# Shaping a minibinder for a Burkholderia STAS-like protein

A loop tyrosine is the most distinctive residue of this site on the STAS-like domain-containing protein from Burkholderia, offering a broad ring for a binder to lean on. The site also includes a loop proline, a pair of adjacent serines and a helical stretch bearing arginines. All structures and outcomes here were computed, so every effect on binding is a prediction.

Target sequence: MVIRALDLVAQCYSNADGQKVYEAIVRLLSKGEPVVVSFDGVDAVPSSFVNSAFIALLEKFPFDRVKQLLSFRQTTPQINEMIRSRFAFEAERRARSH

Starting minibinder, 94 residues: SKEDEYGNFFEILNSPKGRMYANYDKELKTLAVILTDKNGKKLAFYELKTKAKDYDEAKKEAVKIVEKLIKNGVIKPDGEIDAEKAKLVKEILQ

Computed backbone of the complex, before any changes:
Amino acid sequence: MVIRALDLVAQCYSNADGQKVYEAIVRLLSKGEPVVVSFDGVDAVPSSFVNSAFIALLEKFPFDRVKQLLSFRQTTPQINEMIRSRFAFEAERRARSH
Amino acid sequence: SKEDEYGNFFEILNSPKGRMYANYDKELKTLAVILTDKNGKKLAFYELKTKAKDYDEAKKEAVKIVEKLIKNGVIKPDGEIDAEKAKLVKEILQ
């Protein structure tokens, strides 16, 4: 299913903005449905948005399942790098847990 | 506030003519600054490395960034963001 971020929120800035996107995604992923998030009309996102929208999914799903089911379209290099770096940091943090 | 519930996003200035937000990420060691018009449309987004060790230090750093942007005319005295000068935020904050 394709979800346009700006159909759910006015901007993609805050943790609260990301939580609204998260709630749409988490429902679909719980059913095993693939989700594509479109960033049409958005050229940059801060980490707060990415954390609440996407990183928070790792509280409910394994990283491999999120990677399999969640993808992004109409991104920018900044959006791609922000998403990549937040997931990479979280993966490294979990690998170091004692 | 509820916007801060997940940690690292905060509003620096809220005026009827424009807003400025910051995003501190302790893990990435970054501080992002976002300038918007009164409707929330982005006029500038700039991310910099920060030595801030916590939210309180990041907030103080963001206030200093506000002062610099006011001095350079990006933020007008009434809180309006100069859209043309907002394109220069990267150069101003380097």

In the starting model, binder residues F9, I34 and T36 gathered around target Y13, while binder F45 lay against the loop carrying target P46. Binder N23 and D25 made hydrogen bonds in the region of target S47 and S48, and binder E27 and L28 met target R86. Each design applied its swaps to the binder that was then the running best.

## 1. F9→Y and K42→Q

Together, F9→Y and K42→Q scored about level with the start and were not kept. On the first strand, Y9 still touched target Y13 and S14 but lost P46 and S48. At loop position 42, glutamine gave up the salt bridge to target D43 and hydrogen-bonded to target Y13 and the A44 backbone. A tie can conceal opposing effects.

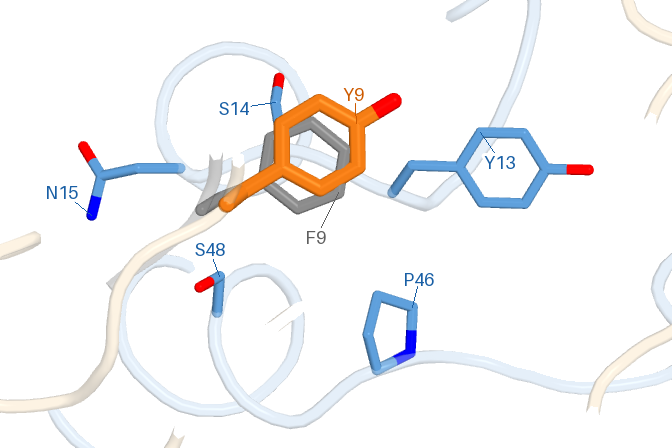
F9→Y, with the old side chain in gray, the new one in orange and target Y13, S14, N15, P46 and S48 in blue. Dashes in these pictures mark polar contacts in a single prediction; the discussion ignores those that don't recur across predictions.

## 2. F9→Y and L28→E

Pairing F9→Y with L28→E was predicted to bind far worse. Loop residue L28 had rested against target R86. Although glutamate might seem a natural partner for arginine, the complex could not be modeled reliably, leaving no new contacts to interpret.

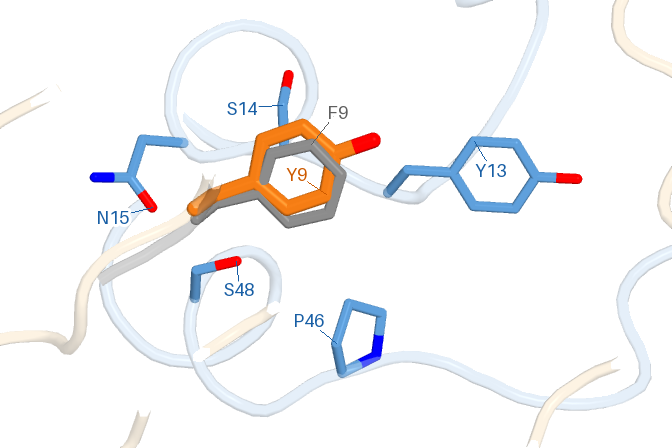
F9→Y beside target Y13, S14, P46 and S48.

## 3. F9→E

The calculation strongly disfavored F9→E and found no dependable placement for the binder. Phenylalanine had covered target Y13, S14, P46 and S48. Burying a carboxylate against the tyrosine and proline rings was probably costly.

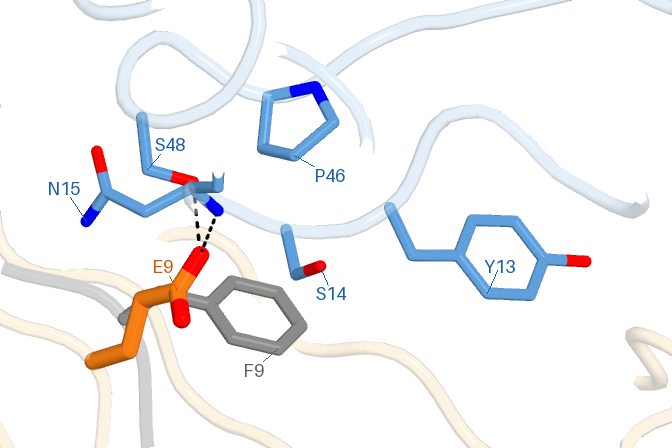
F9→E with target Y13, S14, N15 and P46.

## 4. F9→Y

Alone, F9→Y scored below the running best. The ring again lost target P46 and S48, and binder T36, G40 and K42 lost their contacts with target Y13. The added hydroxyl may have shifted the ring. By comparison, K42→Q appeared to offset this cost in design 1, and L28→E to deepen it in design 2.

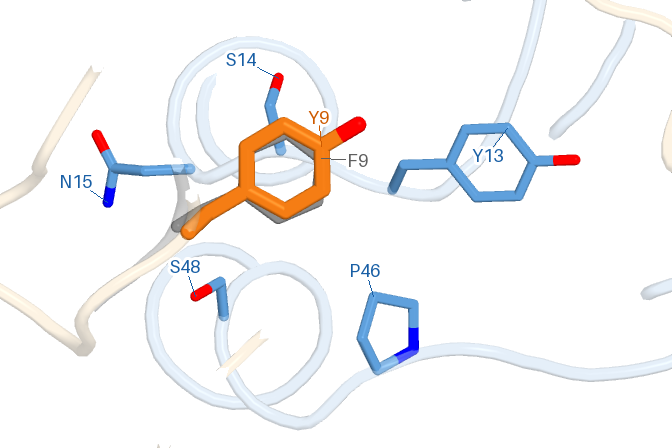
F9→Y near target Y13, P46 and S48.

## 5. F45→M

F45→M, on the fourth strand, was predicted to bind more weakly. Phenylalanine had spanned target A44, V45, P46 and Q78, whereas methionine reached only V45 and P46. A narrow, flexible chain apparently could not replace a broad ring, even though both are nonpolar.

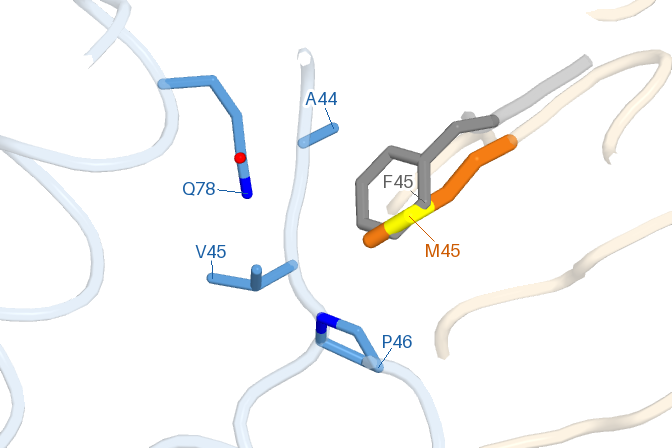
F45→M against target A44, V45, P46 and Q78.

## 6. F9→I

With F9→I, the design scored far below the running best and yielded no trustworthy binding arrangement. Isoleucine is hydrophobic, but it is shorter than phenylalanine and branches near the backbone. That shape probably fitted poorly against target Y13 and P46.

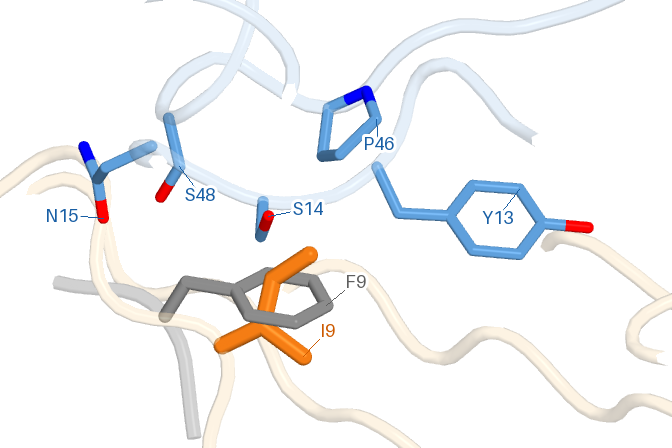
F9→I, laid onto the earlier design's pose, with target Y13, S14 and P46.

## 7. F9→M

F9→M was disfavored by the calculation. Methionine kept target Y13 and P46 but lost S14 and S48. Binder K42 also lost its backbone hydrogen bond to target Y13, although binder L28 picked up target S85. A long nonpolar chain seemed to do only part of the ring's job.

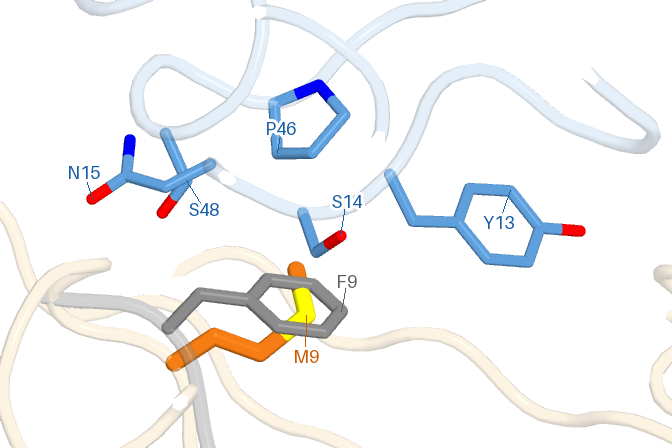
F9→M among target Y13, S14, P46 and S48.

## 8. N23→L

On the second strand, N23→L was predicted to bind much more weakly, and the binder's position became uncertain. Asparagine had sat against target P46 and hydrogen-bonded to S47 and S48, including the S48 backbone. Leucine is similar in size but its side chain cannot form such bonds, which likely explained the drop.

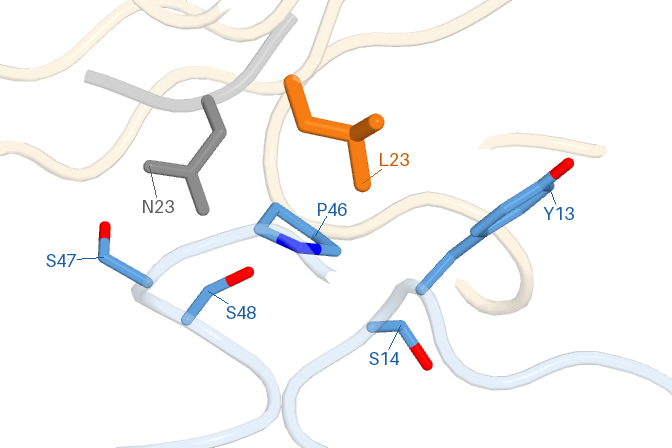
N23→L beside target P46, S47 and S48.

## 9. E27→Q

The loop swap E27→Q was predicted to bind much more tightly, and this design became the running best. A hydrogen bond replaced the salt bridge to target R86, while contact with target F89 remained. Elsewhere, binder K2 formed a salt bridge with target E59, and binder Y6 met target A56 and hydrogen-bonded to E59. Binder F9 lost target S48.

The neutral amide may have let the binder settle differently and engage its first helix more fully. An exposed salt bridge is not always worth more than a hydrogen bond.

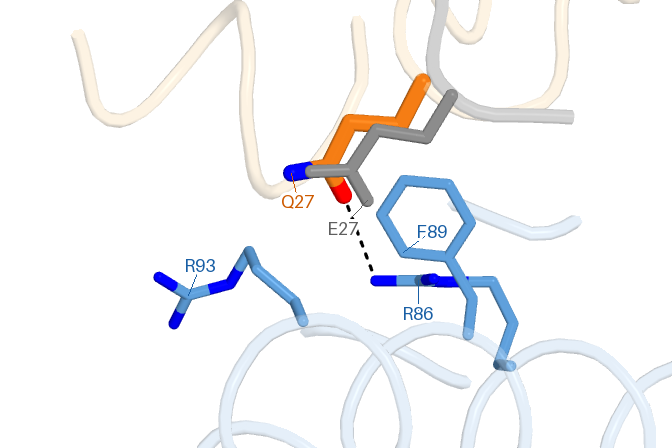
E27→Q with target R86, F89 and R93.

## 10. F9→E

Repeated with Q27 in place, F9→E scored far below the running best. Where phenylalanine had contacted target Y13 and S14, glutamate merely grazed N15. Hydrogen bonds to target Q11, N15 and the S48 backbone disappeared, and a new salt bridge from binder D25 to target R86 evidently did not compensate.

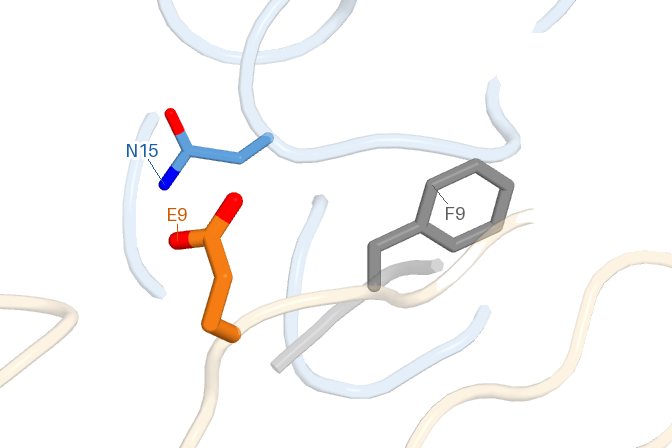
F9→E near target N15, with the old binder laid onto the new pose.

## 11. F45→S

F45→S was heavily disfavored. The ring had covered target A44, V45 and P46, but serine made no lasting contact. Binder I34, T36 and N39 also lost target P46, Y13 and Q11, respectively. Together with the milder methionine result, this suggested that position 45 needed a large nonpolar surface.

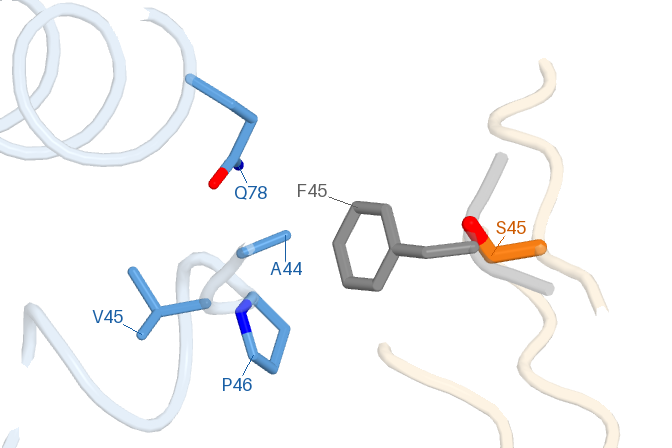
F45→S beside target A44, V45, P46 and Q78.

## 12. F9→S and I34→M

The combination of F9→S and I34→M was predicted to bind far worse, with no reliable model of the complex. Both original residues had touched target Y13, and I34, on the third strand, had also touched P46. Losing the ring was a plausible cause, but the two effects could not be separated.

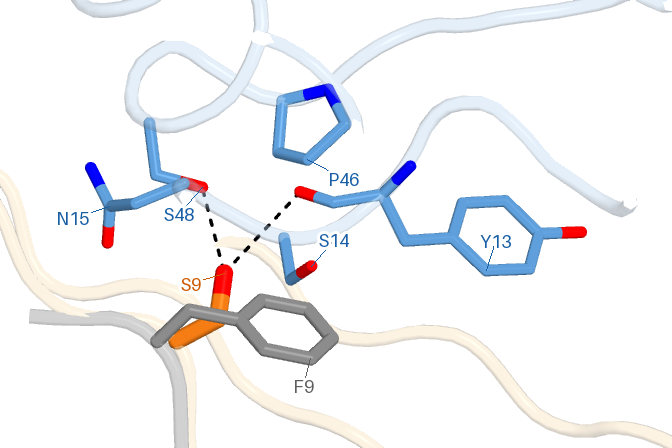
F9→S with target Y13, S14 and P46.

## 13. N8→V and V63→E

The calculation favored N8→V with V63→E, and both were carried forward. Position 8, on the first strand, only brushed target S48 before and after. Position 63, in the second helix, had no persistent target contact in either form. Binder L28 gained target F89, but the contacts did not clearly explain the improvement, and neither swap could be credited alone.

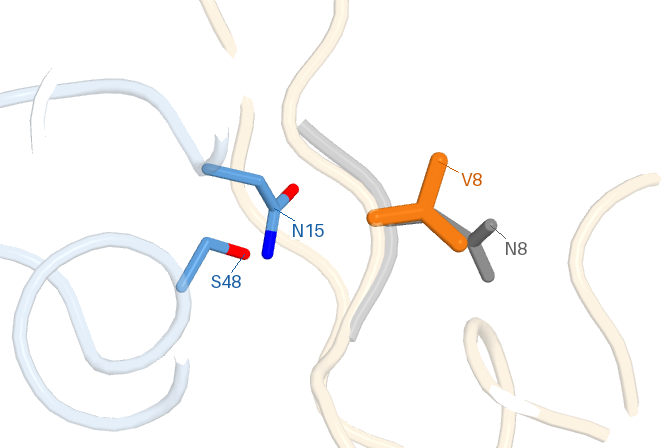
N8→V near target N15 and S48.

## 14. F9→M and N23→G

A design carrying F9→M and N23→G scored far below the running best. Methionine retained target Y13, S14 and P46 and added a backbone hydrogen bond to N15. Glycine lost all of the asparagine's contacts with target P46, S47 and S48, and binder E5 and Y6 lost backbone bonds to target R86 and N15. The contacts pointed toward position 23, although F9→M had been costly alone.

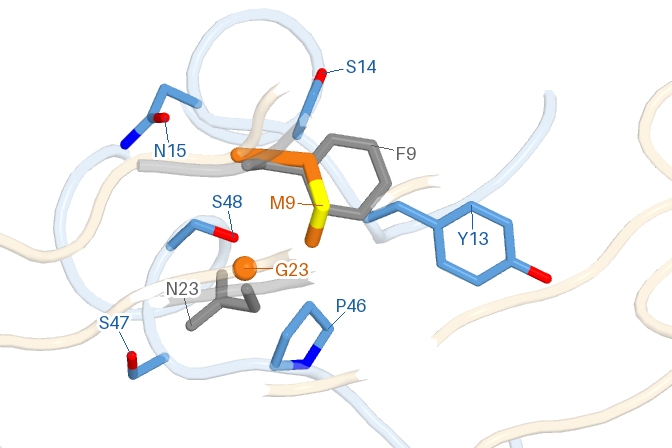
F9→M and N23→G with target Y13, P46, S47 and S48.

## 15. F9→E

On the updated running best, F9→E was again predicted to bind much more weakly. Glutamate touched target S14 and hydrogen-bonded to the N15 backbone, but left Y13 and P46. Among other losses, binder N23 no longer bonded to target S47. A new polar contact seemed a poor exchange for the ring's packing.

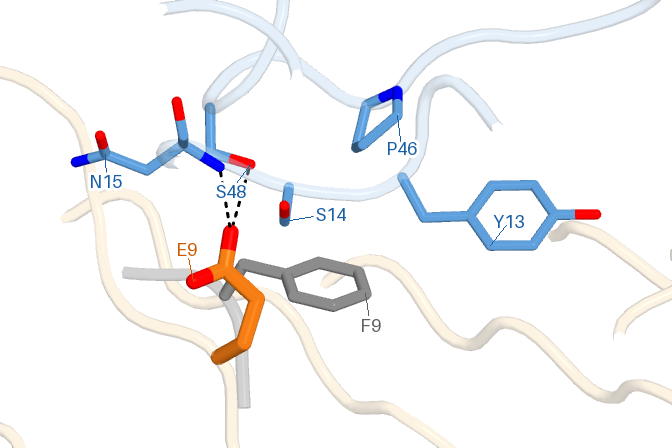
F9→E among target Y13, S14, N15 and P46.

## 16. K42→Q

By itself, K42→Q was predicted to bind better and was kept. In the running best, lysine had offered only a salt bridge to target D43. Glutamine instead bonded through its own backbone to target Y13 and made a hydrogen bond to the A44 backbone, which may have anchored the loop more snugly.

Binder E5 also stopped sitting close to the like-charged target E59, though it lost a backbone bond to R86. The gain agreed with the compensation inferred from designs 1 and 4.

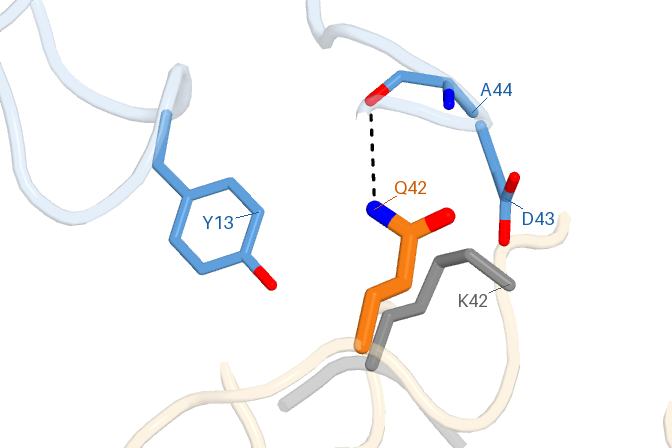
K42→Q beside target Y13, D43 and A44.

## 17. D25→N

D25→N, on the second strand, was strongly disfavored. Aspartate had rested on target S47 and hydrogen-bonded to S47 and N51, whereas asparagine only skimmed them. Backbone bonds near the binder's N-terminus rearranged, and binder F9 lost target P46. Replacing an acceptor oxygen with a donor group, and removing the charge, probably upset this polar network.

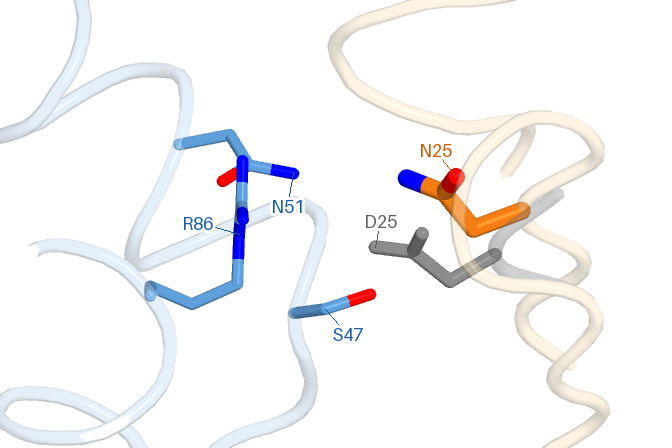
D25→N with target S47, N51 and R86.

## The resulting binder

Design 16 was the best overall. It carried N8→V, E27→Q, K42→Q and V63→E, had a confidently modeled interface, and was predicted to bind far better than the start.

Final sequence: SKEDEYGVFFEILNSPKGRMYANYDKQLKTLAVILTDKNGKQLAFYELKTKAKDYDEAKKEAEKIVEKLIKNGVIKPDGEIDAEKAKLVKEILQ

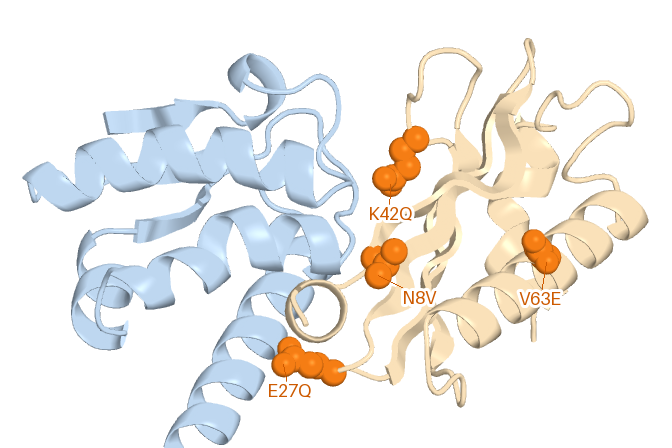
The final complex, with the target in pale blue, the binder in pale orange and the side chains that differ from the start as orange spheres.

## What this target wants from a binder

The predictions favored phenylalanine at binder position 9, against target Y13 and P46, and at position 45, across target A44, V45, P46 and Q78. Around target S47, S48 and N51, they favored short, precisely matched polar side chains: asparagine at binder position 23 and aspartate at 25. Binder Y6, L28, I34 and T36 supplied supporting contacts, though none was varied alone.

At binder loop positions 27 and 42, neutral glutamine was preferred to the original salt-bridging residues, while V8 and E63 were supported only as a pair. The calculations argued against trading either phenylalanine for a smaller or more polar residue, even tyrosine at position 9. They also argued against glutamate at 28, removing the amide at 23 and neutralizing the aspartate at 25.